The site on the Rrf2 family transcriptional regulator from Christensenella hongkongensis posed a problem of mixed chemistry. Small and aliphatic side chains lay among acidic and basic ones on a largely helical surface, so a binder had to cover nonpolar patches while accommodating charges of either sign.

The target sequence was: MQLTITTDYAIRLVLYLALNKGRIVPATEIAEKMGIPKKYLIATAHKVKAARLIKGHMGVRGGYSLMRKPEEISVLDIVTVTQGAIEIDRYRGRGENDSAPYAAHCPVKNFFRDIQQMIENRFGSMTIAQLMNTNET

The starting design, an 82-residue minibinder, was: DELERLYEAASRFFIERIGKGKVDPADLEEVREAYREVSEAIARLERLLAEERDPDRRATIEFLLARSGYVERKAAHILEKQ

Backbone model:
């Protein structure tokens, strides 16, 4: 599974809200500042709401705000809500998880499973709070 | 609402037990406890999903299942290497 443009836009959306924590941020501002087409922003926000990371506000002063602390939001959360579980192991993506021969007797599948775990760990350990701090160096 | 409570409980578990490194991979008893707790949360989420018809609430349950699945697989992998 490749990372999608929707995931990229979702990370930008959540990051901008985290940088502007404490206020409702208009959709037009997010779109302009983060380079997200308005149509994609609205669709992206809808997906991100399923993870309950952001909240929508209606009205002329409406927009979006962050629902969780930046240190509680991982890149893995965002990837998961926008495109589902990360699957580098093609055999795992078929919903088959109990084949003893492939788990016990296939070194190539074990290698891909290990790579899958490394990706999940890396994305899971990267929080929005950490992304906010990467501009410091 | 029960879904909101499960979301908060699962988020706290993920953040506090696994995400912030409060579960030491070398402490197998803590890993076993984390595995039991996340397995129970997954079972509760699966029961909720079976009954939920609202698409937005179903999407939230599916997200929580996927996130809990990462934790379950990590704990299972550590325990398997024993």
């Amino acid at each position: 599974m490749q990372l999608t443009i929707t995931t990229d836009y979702a990370i930008r959306l959540v990051l901008y809200l985290a940088l502007n924590k404490g206020r409702i941020v208009p959709a037009t501002e997010i779109a302009e500042k983060m380079g997200i087409p308005k149509k994609y922003l609205i669709a992206t926000a809808h997906k991100v709401k399923a993870a309950r990371l952001i909240k929508g506000h209606m009205g002329v002063r409406g927009g979006y705000s962050l629902m969780r602390k930046p240190e509680e939001i991982s890149v893995l959360d965002i990837v998961t809500v926008t495109q589902g579980a990360i699957e580098i192991d093609r055999y795992r993506g078929r919903g088959e998880n109990d084949s003893a021969p492939y788990a016990a007797h296939c070194p190539v599948k074990n290698f891909f499973r290990d790579i899958q775990q490394m990706i999940e760990n890396r994305f899971g350990s990267m929080t929005i709070a950490q992304l906010m701090n990467t501009n410091e160096t | 609402d029960e879904l909101e409570r499960l979301y908060e409980a699962a988020s706290r578990f993920f953040i506090e037990r696994i995400g912030k490194g409060k579960v030491d991979p070398a402490d197998l008893e803590e890993v076993r406890e984390a595995y039991r707790e996340v397995s129970e949360a997954i079972a509760r989420l699966e029961r909720l999903l079976a009954e939920e018809r609202d698409p937005d609430r179903r999407a939230t349950i599916e997200f929580l299942l996927a996130r809990s699945g990462y934790v379950e697989r990590k704990a299972a992998h550590i325990l398997e290497k024993q």

Every structure and binding outcome described here came from computation rather than experiment.

At the start, the binder's third helix laid F63 against target A51, D77, T80 and V81, and Y70 against target L76, T80 and E120. Binder R73 and E80 formed salt bridges with target E120 and R113, respectively. From the first helix, binder E4 paired with target R52, while Y7 rested on target A51, R52 and R68.

In round 1, the L3A+Y7I+F63M variant was predicted to perform far worse against the target than the starting design. It could not be placed reliably, so its contacts were unknown. The edits removed aromatic rings from both contacting helices, including the tyrosine that had hydrogen-bonded to the backbone of target A51. Aliphatic replacements may have covered this surface poorly.

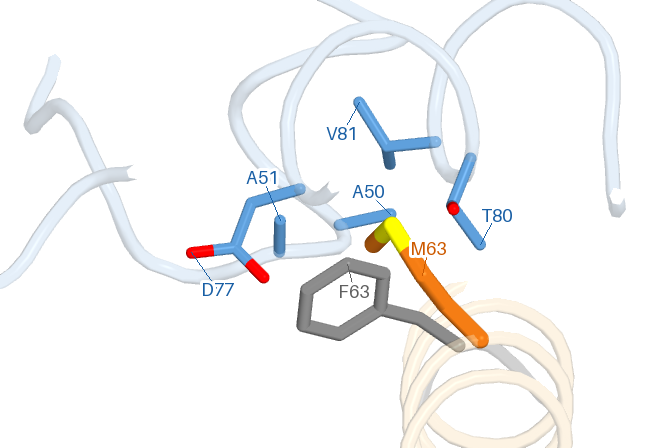
F63M is shown on the earlier design's pose, with the old side chain gray, the new one orange and target A50, A51, D77, T80 and V81 blue. Only one of the repeated predictions is pictured each time, with dashes for its possible hydrogen bonds; some don't hold up in repeat predictions, and the text doesn't count them.

In round 2, F63A+Y70H+R73K+K74F yielded a binder expected to grip far less firmly than the starting design. No dependable pose emerged. Alanine removed the ring at binder position 63, and histidine was shorter than the tyrosine that had hydrogen-bonded to target T80, so the middle of the third helix probably lost much of its support.

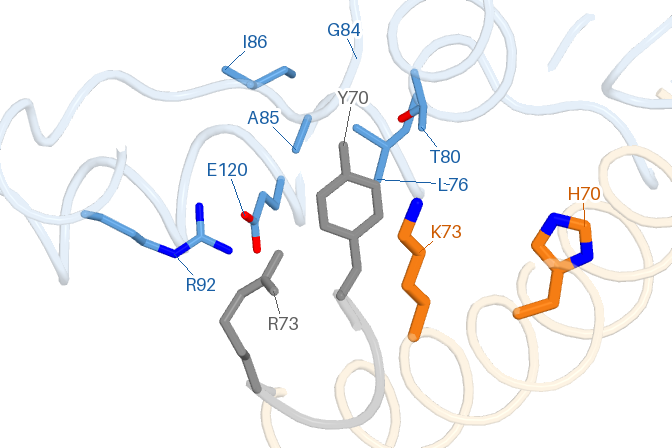
Y70H+R73K is overlaid on the earlier pose near target L76, T80, R92 and E120.

In round 3, L3Q+D56H+T60L+Y70M was a large predicted loss for binding, with no well-defined complex. Binder T60 had hydrogen-bonded to the backbone of target A50, and Y70 to target T80. Leucine and methionine lacked hydroxyl groups, a possible cause that could not be separated from the other edits.

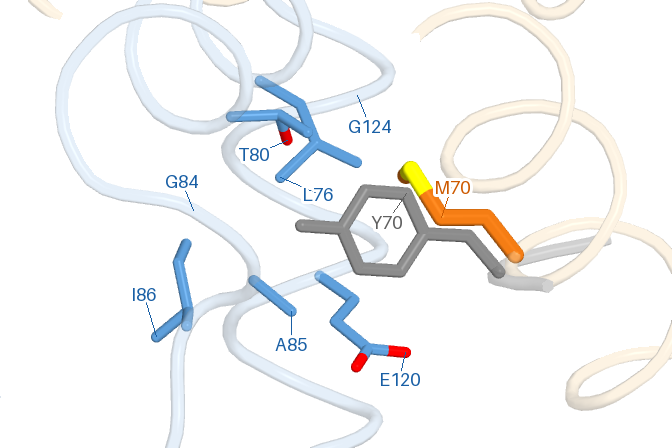
Y70M is superimposed on the earlier pose beside target L76, T80, I86 and E120.

In round 4, the L3M+E4K+I15T+R73T variant's modelled grip was far looser than that of the starting design. Its placement was uncertain, but charge offered an explanation: E4K put a positive group where an acid had paired with target R52, and R73T removed the partner of target E120. I15T also shortened a side chain that had leaned on target E72.

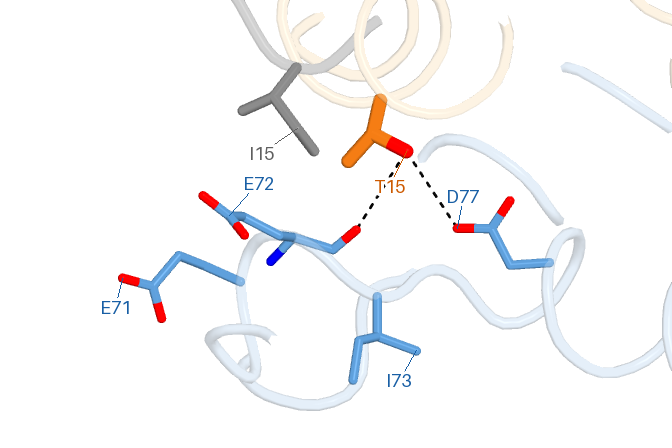
I15T is shown with target E71, E72, I73 and D77.

In round 5, the F14A+E30A+K74R+H77Y variant was predicted to perform better than the starting design and became the best design so far. Binder K74 and H77 had only grazed the target. The longer R74 hydrogen-bonded to target Q117, while Y77 lay across target R113, D114 and Q117 and hydrogen-bonded to D114. These gains probably outweighed the packing lost between binder Y7 and target A51 and between binder I15 and target E72. Positions 14 and 30 made no persistent contact before or after.

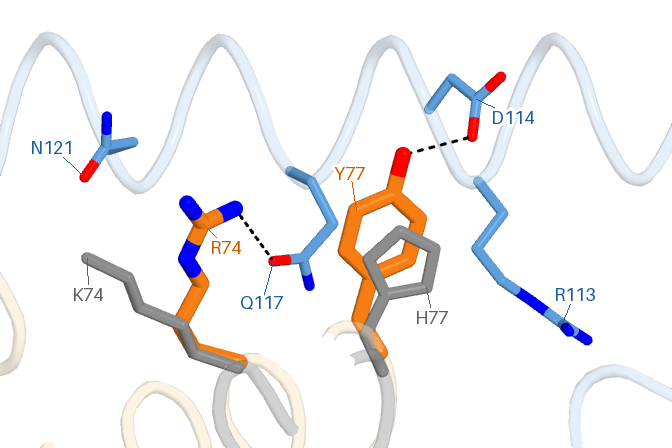
K74R+H77Y is shown with target R113, D114, Q117 and N121.

In round 6, A26G+A66I+E72R yielded a binder computed to grip more firmly than the best design so far, and all three edits were carried forward. In the third helix, alanine 66 had scarcely reached target T80 and A85, whereas isoleucine packed against them, plausibly filling a small nonpolar gap. Binder positions 26 and 72 stayed out of steady contact, while binder R74 gained packing on target N121.

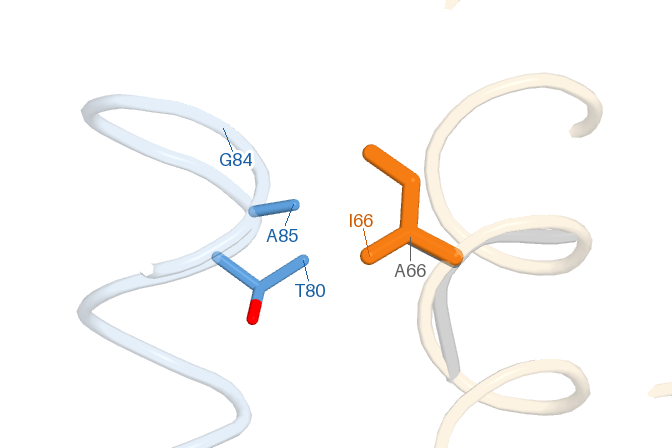
A66I is shown beside target T80, G84 and A85.

In round 7, Y7F+I18G+Y70W+Y77R was a large loss for predicted binding relative to the round 6 design. Binder W70 still covered target L76, T80 and E120 but lacked the tyrosine's hydrogen bonds to target T80 and the I86 backbone. Binder R77 paired with target D114 yet brought positive charge close to target R113, and the ring at position 7 left target R52. Any of these changes could have contributed.

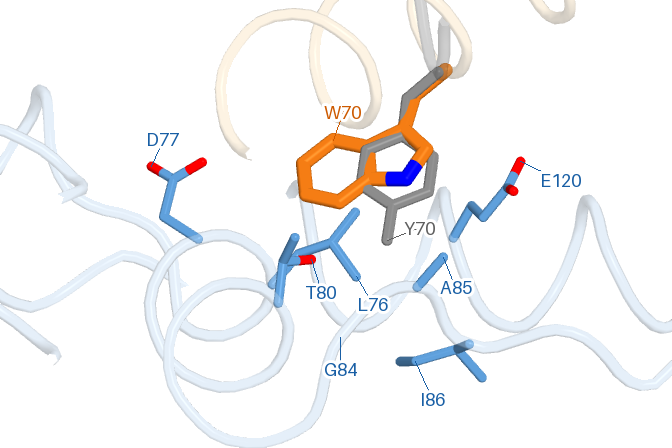
Y70W is shown among target L76, T80, I86 and E120.

In round 8, the E4H+Y7R+R17L+D56S variant's modelled grip was looser than that of the best design so far. E4H abolished salt bridges with target R52 and R68, and Y7R set a like charge beside R68, probably a poor match for this basic patch. D56S gave up a hydrogen bond to target H46. The binder shifted, and new packing by its I15 and I18 did not compensate.

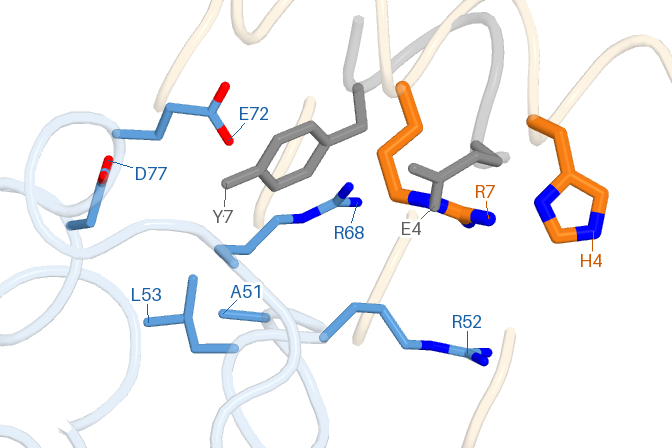
E4H+Y7R is shown with target A51, R52, L53 and R68.

In round 9, the L3A+E4A+Y70W variant was predicted to perform far worse than the best design so far. Alanine 4 could not pair with target R52 or R68. In a shifted pose, binder W70 hydrogen-bonded to target E120 but lost target T80 and the I86 backbone. Tryptophan again appeared an imperfect substitute for tyrosine, although the missing acid may have mattered as much.

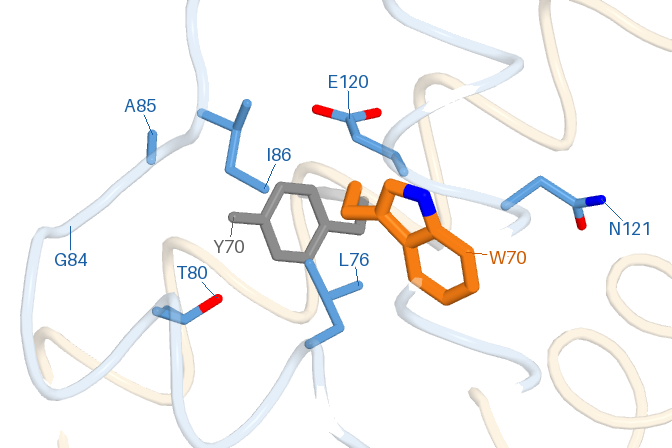
Y70W is shown near target L76, T80, I86, E120 and N121.

In round 10, L3F+E4Q+G19E yielded a binder expected to hold the target less firmly than the best design so far. Binder Q4 still touched target R52, but the salt bridges to R52 and R68 were gone. Binder F3 made no lasting contact, and E19 only brushed target N121. Because glutamine nearly matched glutamate in size, the result suggested a role for charge at position 4.

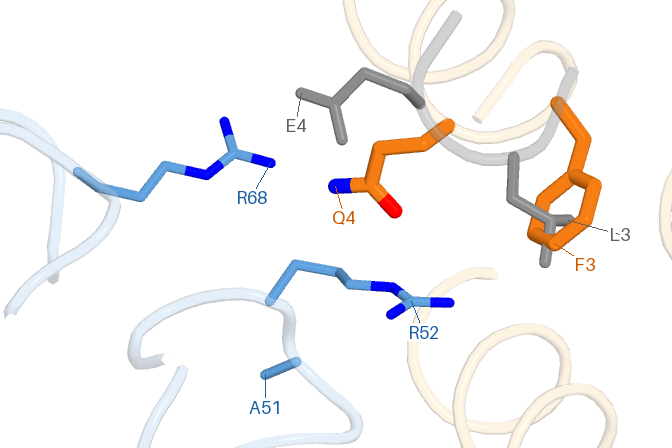
L3F+E4Q is shown with target A51, R52 and R68.

In round 11, L3F+R57E+E80Q+K81Y was a large computed loss for binding. R57E turned a like-charge approach to target R52 into a salt bridge, but binder D1 lost its own bridge to that arginine and the pose moved. At the end of the third helix, Q80 and Y81 gave up ion pairs with target R113 and D114, respectively, which may have outweighed the local gain.

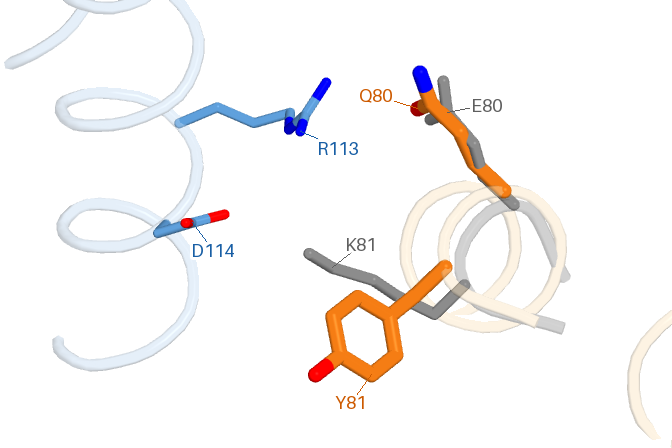
E80Q+K81Y is shown beside target R113 and D114.

In round 12, the L3R+I15M+I66T+K81A variant's predicted grip was looser than that of the best design so far. Binder T66 remained against target T80 and A85, though with less nonpolar surface. K81A removed the salt bridge to target D114, and the first helix lost contacts with target R52 and R68. The cost may therefore have been spread across the interface.

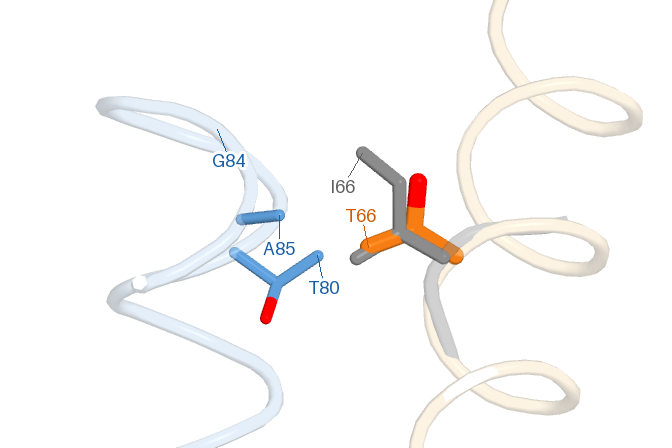
I66T is shown with target T80, G84 and A85.

In round 13, the L3D+R57Y+R67E+Y70Q variant was computed to perform far worse than the best design so far, and no credible arrangement was found. Binder R67 had formed a salt bridge with target D77, so glutamate there probably introduced repulsion. Y70Q simultaneously removed the ring that had covered target L76, T80 and E120.

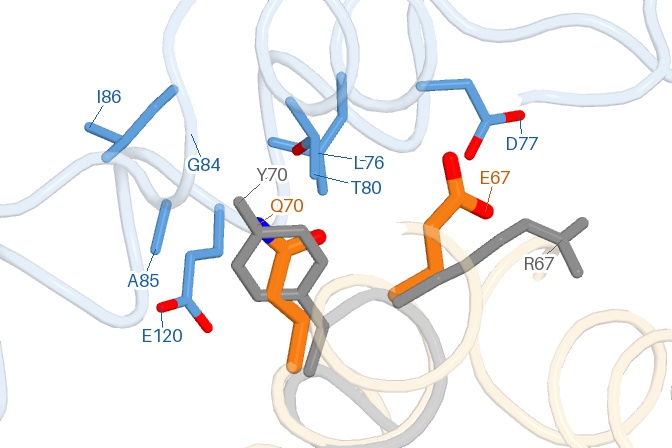
R67E+Y70Q is overlaid on the earlier pose near target L76, D77, T80 and E120.

In round 14, Y7F+R74A+K81Q yielded a binder predicted to grip less firmly than the best design so far. Binder F7 kept its packing on target R52 and R68 and added L53. However, A74 no longer reached target N121, and Q81 lost the ion pair with target D114, making the third-helix edits the likelier cause.

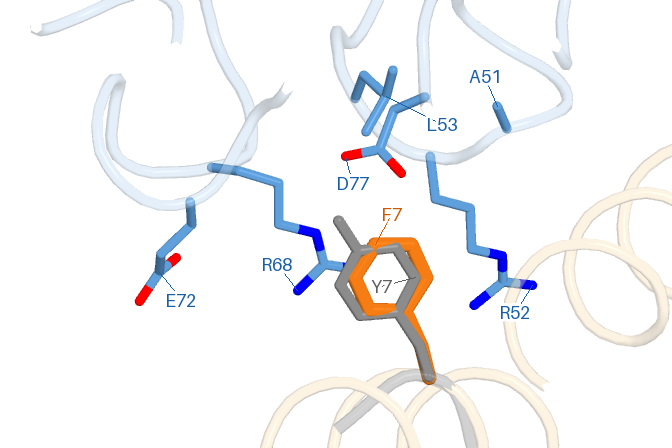
Y7F is shown among target A51, R52, L53 and R68.

In round 15, E4Q+R67T+R74Q+E80D was a large predicted loss for binding and left the pose unresolved. The edits neutralized the binder's partners for target R52, R68 and D77, shortened the acid facing target R113 and replaced the arginine lying on target N121. Weakening several widely spaced attachments together plausibly explained the drop.

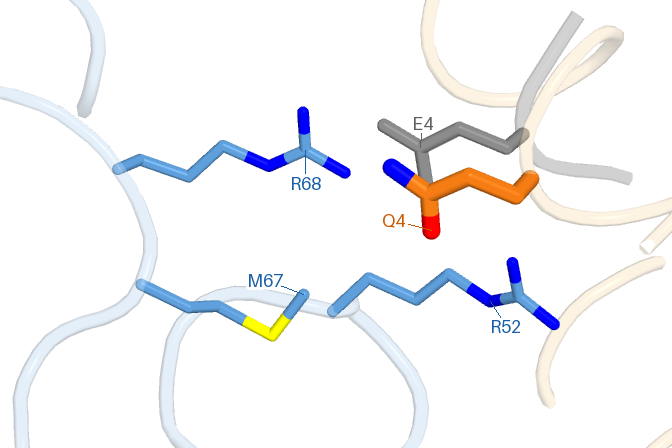
E4Q is superimposed on the earlier pose beside target R52, M67 and R68.

In round 16, the L3F+I66T+R73M+E80D variant's modelled grip was far looser than that of the best design so far. Its contacts could not be assigned with confidence. Methionine could not reproduce the salt bridge from binder R73 to target E120, aspartate may have fallen short of target R113, and threonine offered less nonpolar bulk to target T80 and A85.

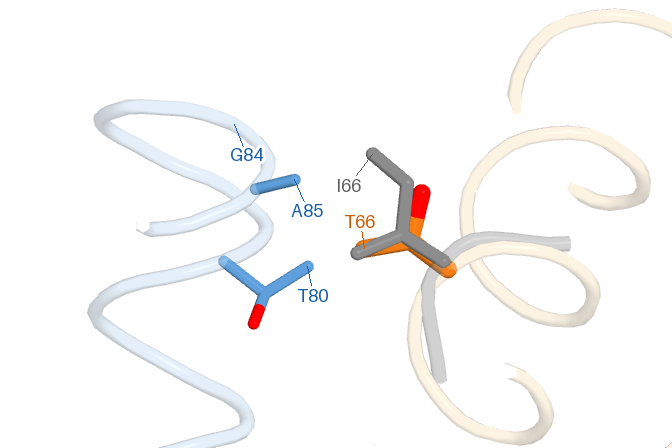
I66T is shown next to target T80, G84 and A85.

In round 17, the Y7G+F63H+R67E variant was predicted to perform far worse than the best design so far, with no trustworthy pose. Glycine removed the ring that had rested on target R52 and R68, histidine made the ring facing target A51 and V81 more polar, and glutamate opposed target D77 with its own charge. Each was a plausible liability.

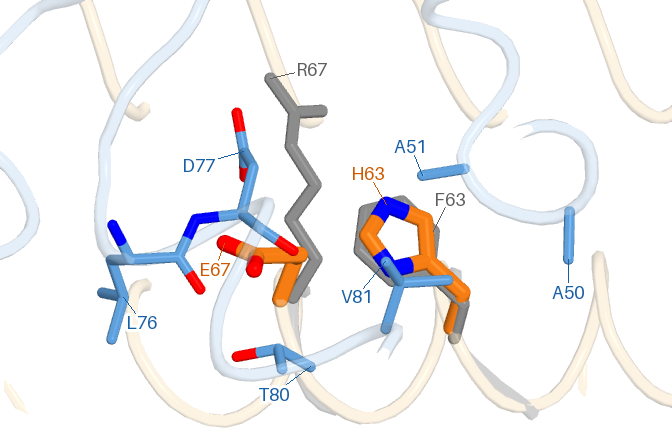
F63H+R67E is overlaid on the earlier pose with target A51, D77, T80 and V81.

In round 18, A9E+S11L+A14F+R17V yielded a binder expected to grip more firmly than the best design so far, and the edits were kept. Binder L11 packed on target E72, and F14 on target L76 and G124, where serine and alanine had made no steady contact. Binder E9 and V17 did not engage the target. Binder Y7 regained its hold on target A51, while D1 and D56 lost their links to target R52 and H46. Broader first-helix packing probably supplied the gain. A14F restored a residue that had lacked steady contact at the start, suggesting that its value depended on its neighbors.

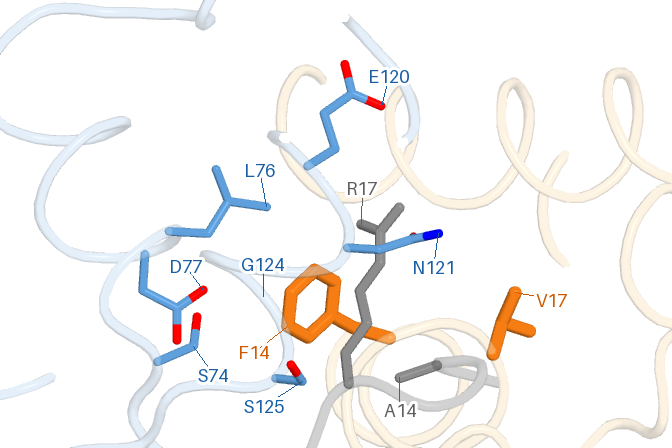
A14F+R17V is shown with target L76, E120, N121, G124 and S125.

The round 18 design was the best overall and was predicted to bind far better than the start, with a confidently modelled interface. Its net edits were A9E+S11L+R17V+A26G+E30A+A66I+E72R+K74R+H77Y.

Its sequence was: DELERLYEEALRFFIEVIGKGKVDPGDLEAVREAYREVSEAIARLERLLAEERDPDRRATIEFLLIRSGYVRRRAAYILEKQ

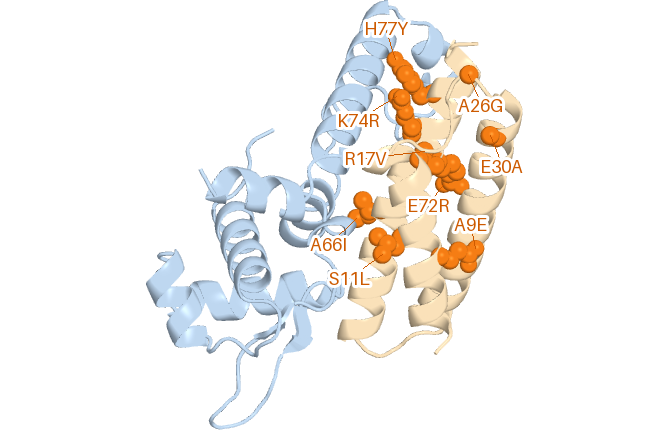
The final complex is shown with the target pale blue, the binder pale orange and side chains that differ from the start as orange spheres.

Because edits always came in groups, preferences at single positions remained inferences. The predictions favored a third-helix core of phenylalanine at 63, isoleucine at 66 and tyrosine at 70 around target T80, with the tyrosine supplying hydrogen bonds as well as packing. On the first helix they favored an aromatic ring at 7 and large nonpolar side chains at 11 and 14, extending coverage to target E72, L76 and G124.

Around this core, the predictions favored complementary charges: binder E4 for target R52 and R68, R67 for target D77, R73 for target E120, E80 for target R113 and K81 for target D114. Binder T60, R74 and Y77 added hydrogen bonds to the target's A50 backbone, Q117 and D114, respectively. The changes to avoid, by the same predictions, were replacing binder F63 or Y70, removing the ring at 7, making position 66 polar, and neutralizing or reversing the paired charges.